Interviewer: The target is NADH-quinone oxidoreductase subunit C from Eubacteriales, possibly a single domain of it.

Target sequence: MRDGIIMEVGAGSLVPEVLMLKHEGYRLVQICATKTEKGYELTYSFGQAYKLVNLRLKLAPGAEVVSISDIYEPAFLYENEIHDLFGIKVRMMALDYEGNLYRIDQKNPFQ

Starting nanobody, numbered sequentially: QVQLVESGGGLVQPGRSLRLSCAASGYNFSLLAIAWYRQAPGKQRELVASISDIGSTNYADSVKGRFTISRDNGKNTVYLQMNSLKPEDTAVYYCNVFFRDYWGQGTQVTVSS

Designer: All structures and binding changes here are computed predictions, not experimental observations.

Interviewer: Would you expect L31F, in the binder's CDR1, to help it engage the target? The starting design has no reliable pose, so Leu31 has no assigned contacts.

Designer: No, predicted engagement is about the same, so the start stays. Phe31 lies against target Pro16 and hydrogen-bonds through its backbone to target Ser13. That bond needs no particular side chain, and the ring apparently adds little.

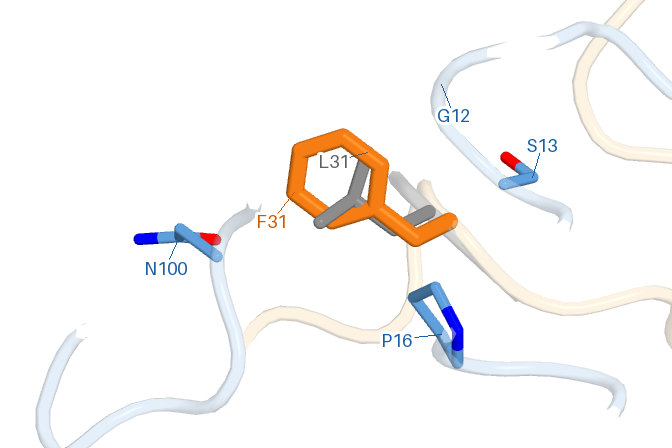
L31F near target Ser13 and Pro16, with the old side chain gray, the new one orange and target residues blue. Each close-up shows one of several predicted models, with close polar atoms joined by dashes; the text counts only contacts that most of the models share.

Interviewer: Next is I54N+S56K+F98I, two mutations in CDR2 and one in CDR3, again with no known contacts beforehand. True or false: this candidate binds less tightly than the start.

Designer: True, it is predicted to bind less tightly. It has no dependable pose either, so contacts can't explain the drop. Shrinking or removing two hydrophobic side chains might contribute.

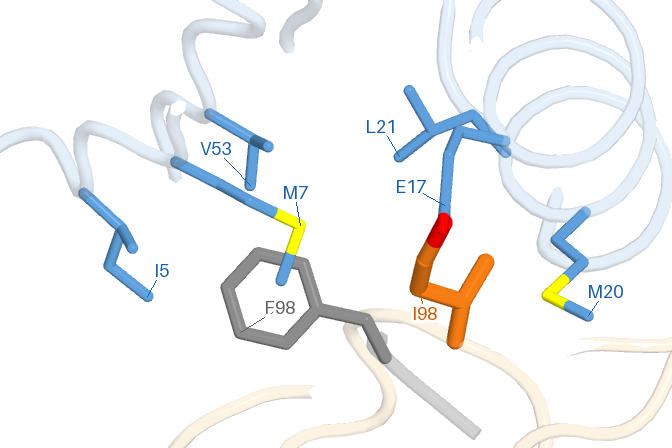
F98I with target Met7, Glu17, Met20 and Leu21.

Interviewer: Say whether S56K+F99I raises binding. These CDR2 and CDR3 residues also have no established partners.

Designer: It doesn't; predicted binding is flat, and we keep the start. Lys56 rests against target Glu8, while Ile99 meets target Leu21 and Val53. Those pairings look chemically reasonable, yet bring no net gain.

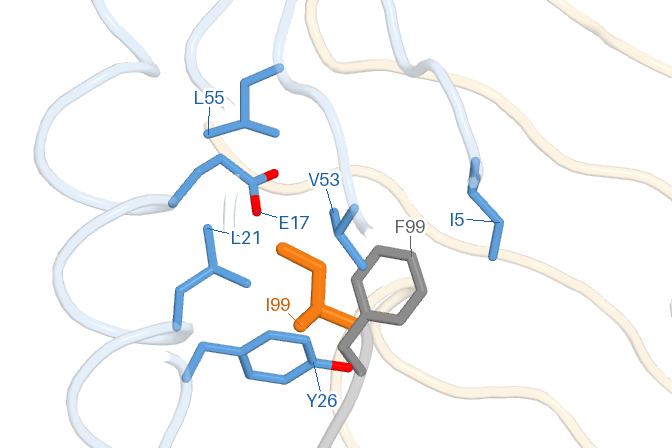
F99I with target Leu21, Tyr26, Val53 and Leu55.

Interviewer: Is L32Y+V97H a favourable change? Leu32 is in CDR1 and Val97 in CDR3, both still unplaced against the target.

Designer: Yes, the prediction is favourable, and this becomes the best design so far. Tyr32 spreads over Pro16, Glu17 and Met20 on a target helix, and His97 also touches that Met20. Broad rings plausibly suit this largely nonpolar patch, though I can't divide the credit between them.

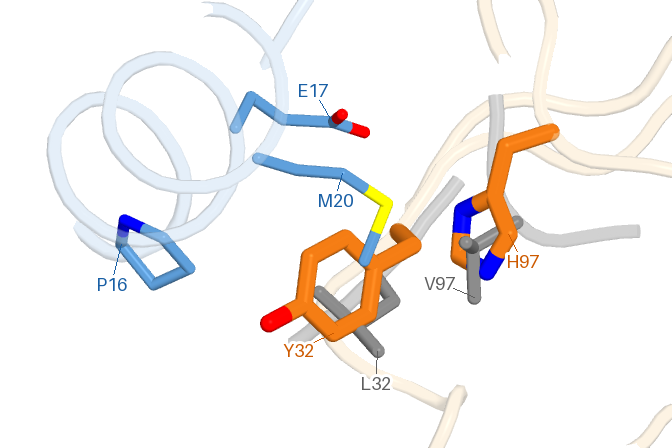
L32Y+V97H with target Pro16, Glu17 and Met20.

Interviewer: In that design, CDR1's Ala33 touches target Met7 and makes a backbone hydrogen bond to target Glu17. Does A33P raise, lower or preserve binding?

Designer: It lowers predicted binding sharply, and no trustworthy pose remains. Proline lacks a backbone NH and restricts the chain's shape, so it probably removes the bond to Glu17 and may distort the loop.

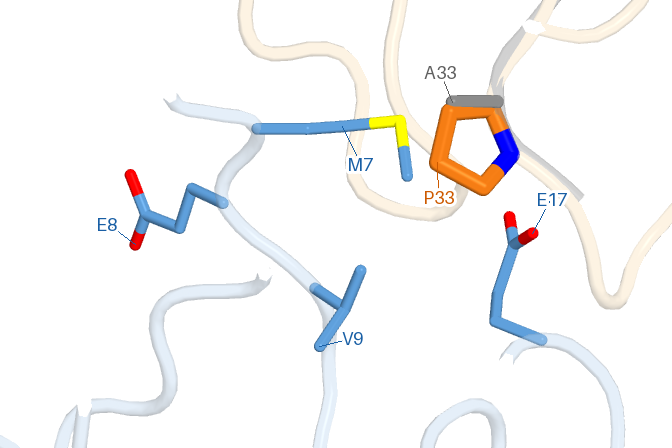
A33P laid onto the earlier design's pose, with target Met7, Val9 and Glu17.

Interviewer: Does L31P+D53N+F99Y improve recognition? Binder Leu31 contacts target Ser13 and Pro16. Asp53, in CDR2, touches target Val9 and Ser13 and hydrogen-bonds to Ser13 and the Gly10 backbone. Phe99 sits among target Met20, Leu21, Tyr26 and Val53, with a backbone bond to Tyr26.

Designer: No, modelled recognition worsens. Pro31 keeps the old contacts, and Asn53 keeps the hydrogen bonds but leaves Val9. Tyr99 adds a bond to target Glu17 and a contact with target Glu24. Losing the aspartate's charge, stiffening CDR1 or bringing a hydroxyl into a greasy site could each outweigh those additions.

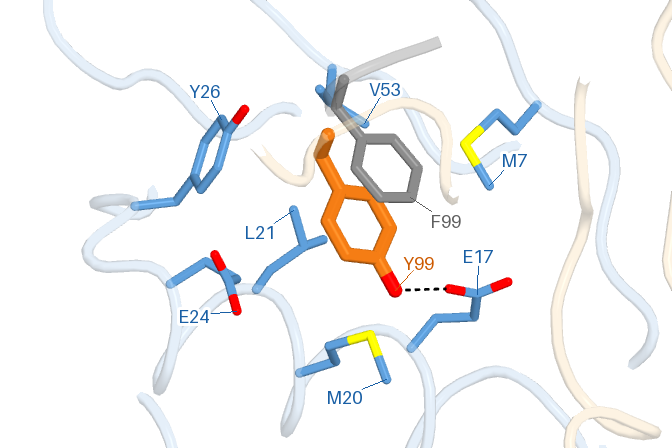
F99Y with target Glu17, Met20, Leu21, Glu24, Tyr26 and Val53.

Interviewer: Would you expect F99L alone to help, replacing the ring that touches those four target residues?

Designer: No, predicted engagement seems unaffected, so it isn't kept. Leu99 holds only Leu21 and Val53. Binder Leu31 leaves target Pro16, but binder Ser56 reaches target Glu8, and binder Asn58 bonds to the backbone of target Ile6. A smaller hydrophobic side chain seems sufficient here.

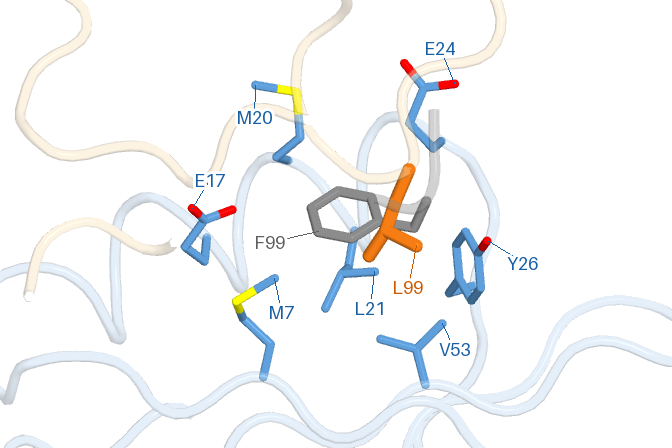
F99L with target Met20, Leu21, Tyr26 and Val53.

Interviewer: Now I34M+F99L, with the same Phe99 contacts at stake. Ile34, in CDR1, has no consistent target contact. True or false: this binds less tightly than the best design so far.

Designer: False; it is predicted to bind more tightly, and both mutations carry forward. Leu99 and Asn58 behave as they just did. The binder loses three contacts elsewhere: Leu31 with target Pro16, Tyr32 with target Glu17, and Arg100's salt bridge with target Glu24. Since F99L alone is neutral, I34M seems to make the difference, at least alongside it. Met34 has no steady contact either, so it may act through the nanobody's internal packing.

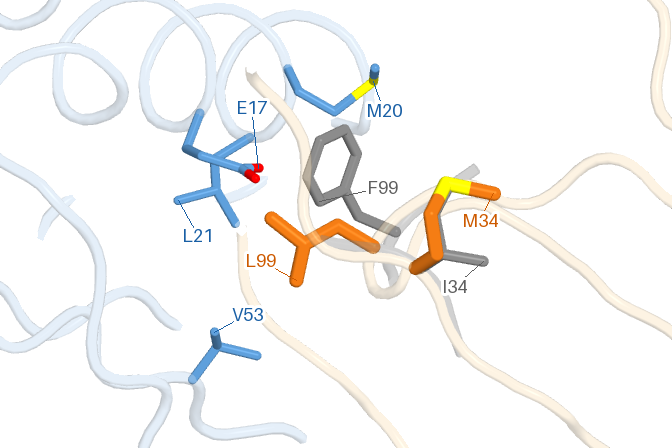
I34M+F99L, with the old binder laid onto the new pose, near target Met20, Leu21 and Val53.

Interviewer: Say whether S50T+I54F, both in CDR2, raises binding. Ser50 grazes target Met7, and Ile54 leans on target Glu8 and Val9.

Designer: It doesn't; it lowers predicted binding. Thr50 contacts Met7 more fully, Phe54 extends to target Gly10, and binder Leu99 gains target Met20. However, binder Ser52 loses Met7 and its bond to the Glu8 backbone, while binder Asp53 loses Val9. The added bulk may push CDR2 out of its fit along the target strand.

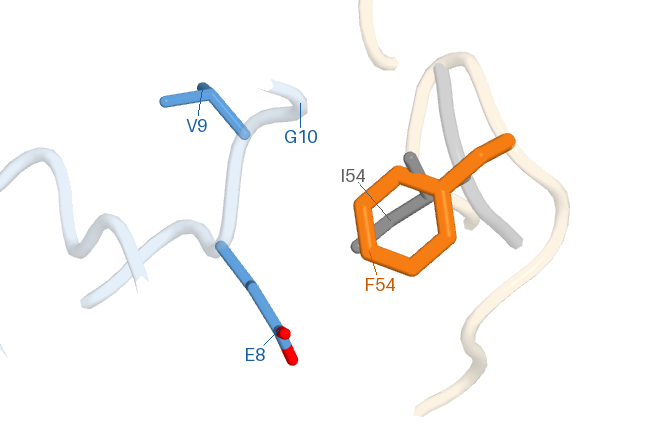
I54F with target Glu8, Val9 and Gly10.

Interviewer: Is H97V+R100S+D101S, all in CDR3, favourable? His97 hydrogen-bonds to target Glu17 and touches target Met20 and Phe110. Arg100 rests on target Glu24 and Phe110, and Asp101 makes a backbone bond to Glu24.

Designer: Yes, it is computed to be favourable, and we build on it. The restored Val97 keeps only Phe110, which binder Tyr102 now also touches. Ser100 fits against Met20 and Glu24, and Ser101 adds a second hydrogen bond to Glu24. Replacing a negative charge beside that glutamate with a hydroxyl could explain the gain, although no mutation is isolated.

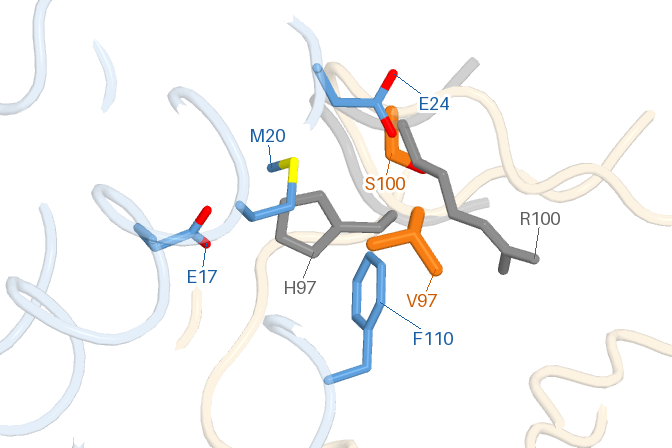
H97V+R100S with target Glu17, Met20, Glu24 and Phe110.

Interviewer: Does N28T+Y32Q+L99F raise, lower or preserve binding? Asn28, in CDR1, has no lasting contact. Tyr32 now covers target Pro16, Met20, Pro109 and Phe110, and Leu99 touches target Leu21 and Val53.

Designer: It lowers predicted binding. Thr28 stays out of contact, Phe99 adds target Met7 and Leu55, and binder Tyr102 gains Met20. But Gln32 trades all the tyrosine's packing for a hydrogen bond to the Pro16 backbone. I suspect that lost aromatic surface, since phenylalanine and leucine are about equal at 99 in the earlier comparison.

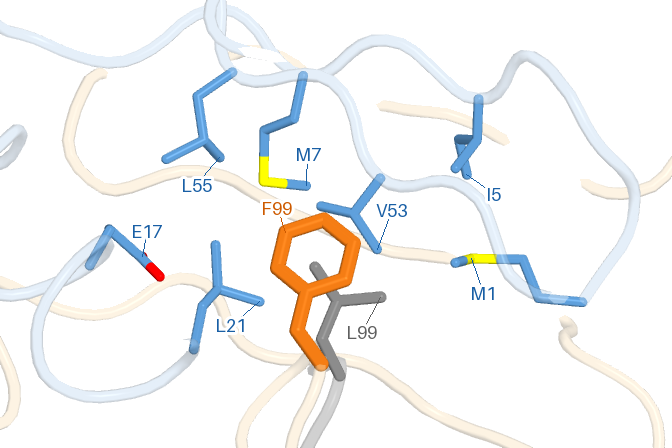
L99F with target Met7, Leu21, Val53 and Leu55.

Interviewer: Does N28D+S100G improve recognition? Binder Asn28 is still clear of the target, and Ser100 sits against target Met20 and Glu24.

Designer: No; predicted recognition is unaffected, and neither mutation stays. Asp28 finds no stable partner, and Gly100 only brushes those two residues. Binder Val97 picks up Met20, perhaps compensating for the missing serine side chain.

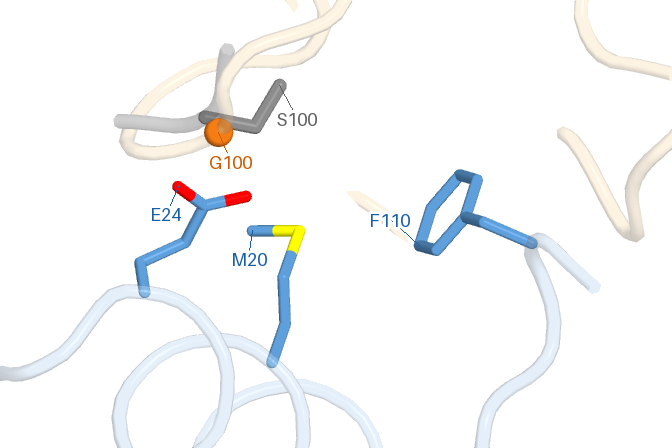
S100G with target Met20, Glu24 and Phe110.

Interviewer: Would you expect A33M to help? Binder Ala33 contacts target Met7 and has that backbone bond to target Glu17.

Designer: Yes, it should help, by the prediction, and it becomes the best design so far. Met33 keeps both interactions, lies along Glu17 and reaches target Leu55. Binder Ser50 takes over from Ser52 against Met7, while binder Asn58 and Leu99 gain target Ile5 and Tyr26, respectively. The flexible side chain probably fills space between the target's helix and strands, while retaining the NH that proline lacks.

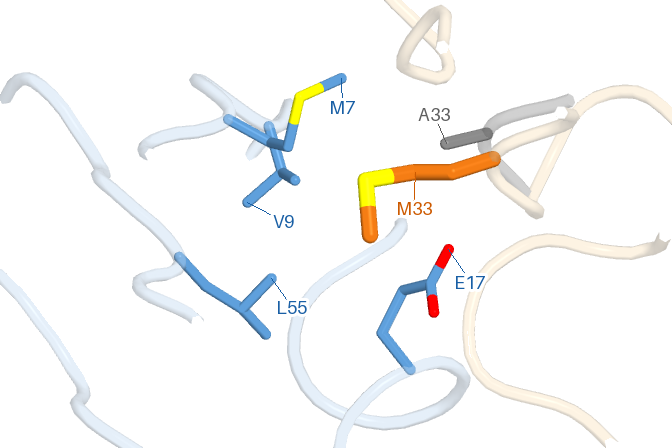
A33M with target Met7, Val9, Glu17 and Leu55.

Interviewer: Take L31V+S100V+S101G. Leu31 makes a backbone bond to target Ser13, Ser100 touches target Met20 and Glu24, and Ser101 bonds twice to Glu24. True or false: this binds less tightly than the best design so far.

Designer: True, much less tightly in the model. Val31 keeps its bond, but Val100 loses Glu24 and Gly101 hardly reaches it. Binder Phe98 also leaves target Met7, although binder Met33 gains target Val9. CDR3 seems to lose its hold on the end of the helix.

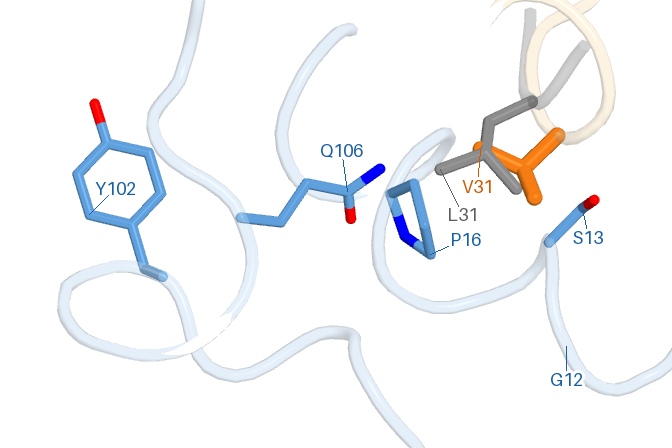
L31V with target Gly12, Ser13 and Pro16.

Interviewer: Say whether S50A+S101G raises binding. Binder Ser50 touches target Met7, and Ser101 has its two bonds to target Glu24.

Designer: It doesn't; computed binding is flat, so both serines stay. Ala50 still meets Met7. Gly101 retains the backbone bond, though the other bond and binder Ser100's contact with Glu24 disappear. Neither hydroxyl looks essential, so the previous candidate's drop probably involves one or both valines, perhaps in combination with the glycine.

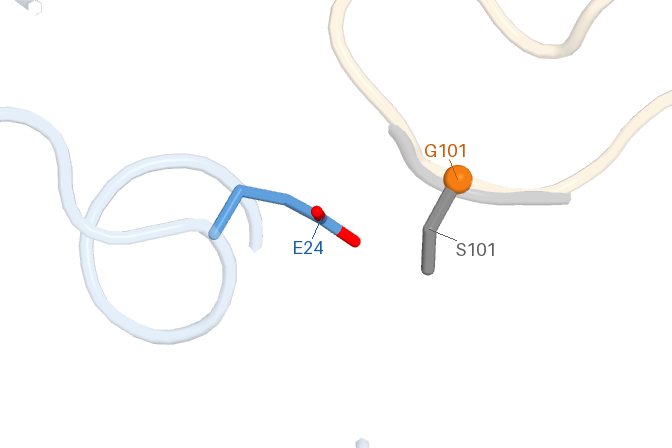
S101G with target Glu24.

Interviewer: Is I51T favourable? Ile51, in CDR2, only skims target Met7.

Designer: It is predicted to be neutral, and isn't adopted. Thr51 skims Met7 just as lightly, so this side chain probably contributes little to the interface.

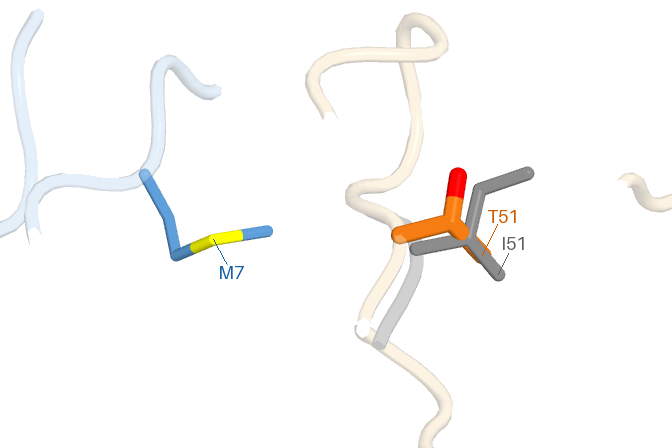
I51T with target Met7.

Interviewer: Does D53Q+L99E raise, lower or preserve binding? Binder Asp53 touches target Val9 and hydrogen-bonds to target Gly10 and Ser13. Leu99 nestles against target Leu21, Tyr26 and Val53.

Designer: It lowers predicted binding greatly, leaving no credible pose. Glutamate would put a charge into a hydrophobic site, and the longer glutamine may miss the aspartate's bonds. Either could be responsible.

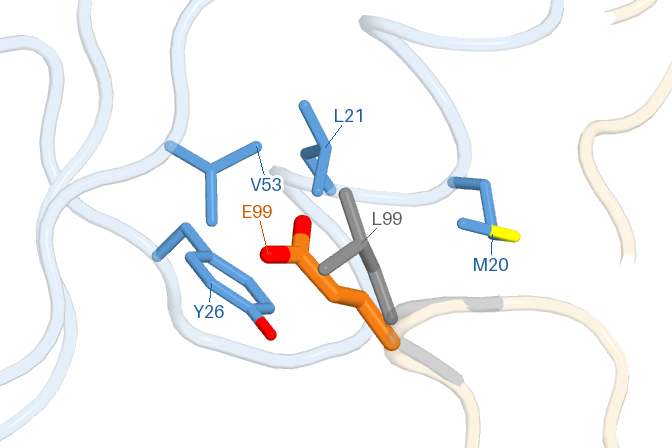
L99E laid onto the earlier design's pose, with target Met20, Leu21, Tyr26 and Val53.

Interviewer: Which design comes out best overall?

Designer: The A33M candidate, which differs from the start by L32Y+A33M+I34M+F99L+R100S+D101S. It has a confident modelled interface and is predicted to bind far better than the start.

Its sequence is: QVQLVESGGGLVQPGRSLRLSCAASGYNFSLYMMAWYRQAPGKQRELVASISDIGSTNYADSVKGRFTISRDNGKNTVYLQMNSLKPEDTAVYYCNVFLSSYWGQGTQVTVSS

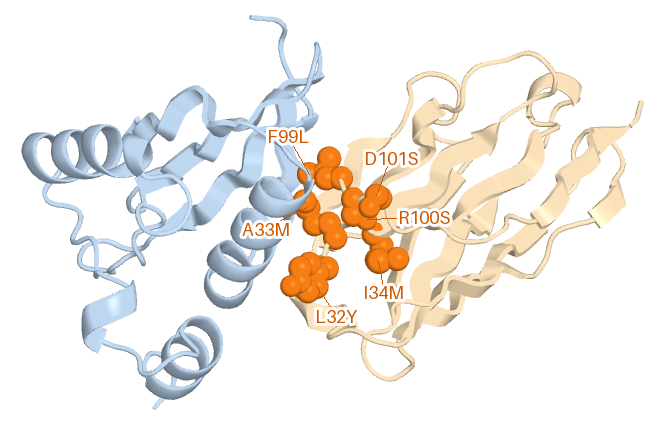
The whole final complex, with the target pale blue, the binder pale orange and side chains that differ from the start as orange spheres.

Interviewer: What does this target want from a binder?

Designer: The predictions favour nonpolar coverage of its helix and neighbouring strands. That means an aromatic residue at binder position 32 over target Pro16 and Met20, methionine at 33 reaching target Met7 and Leu55, and a hydrophobic residue such as leucine at 99 against target Leu21, Tyr26 and Val53. Binder Phe98 also meets Met7, and Met34 seems to help indirectly.

Around that, they favour keeping the hydrogen bonds: the binder's backbone at 31 and 33 to target Ser13 and Glu17, binder Ser52 and Ser56 to the target's Glu8 backbone, and binder Asp53 to target Gly10 and Ser13. Small, uncharged residues suit binder positions 100 and 101, beside target Glu24.

The clearest thing to avoid is proline at 33. Judging only from combined mutations, the predictions also disfavour glutamine at 32, added bulk at 50 and 54, replacing Asp53, a charge at 99, and valines at 31 and 100.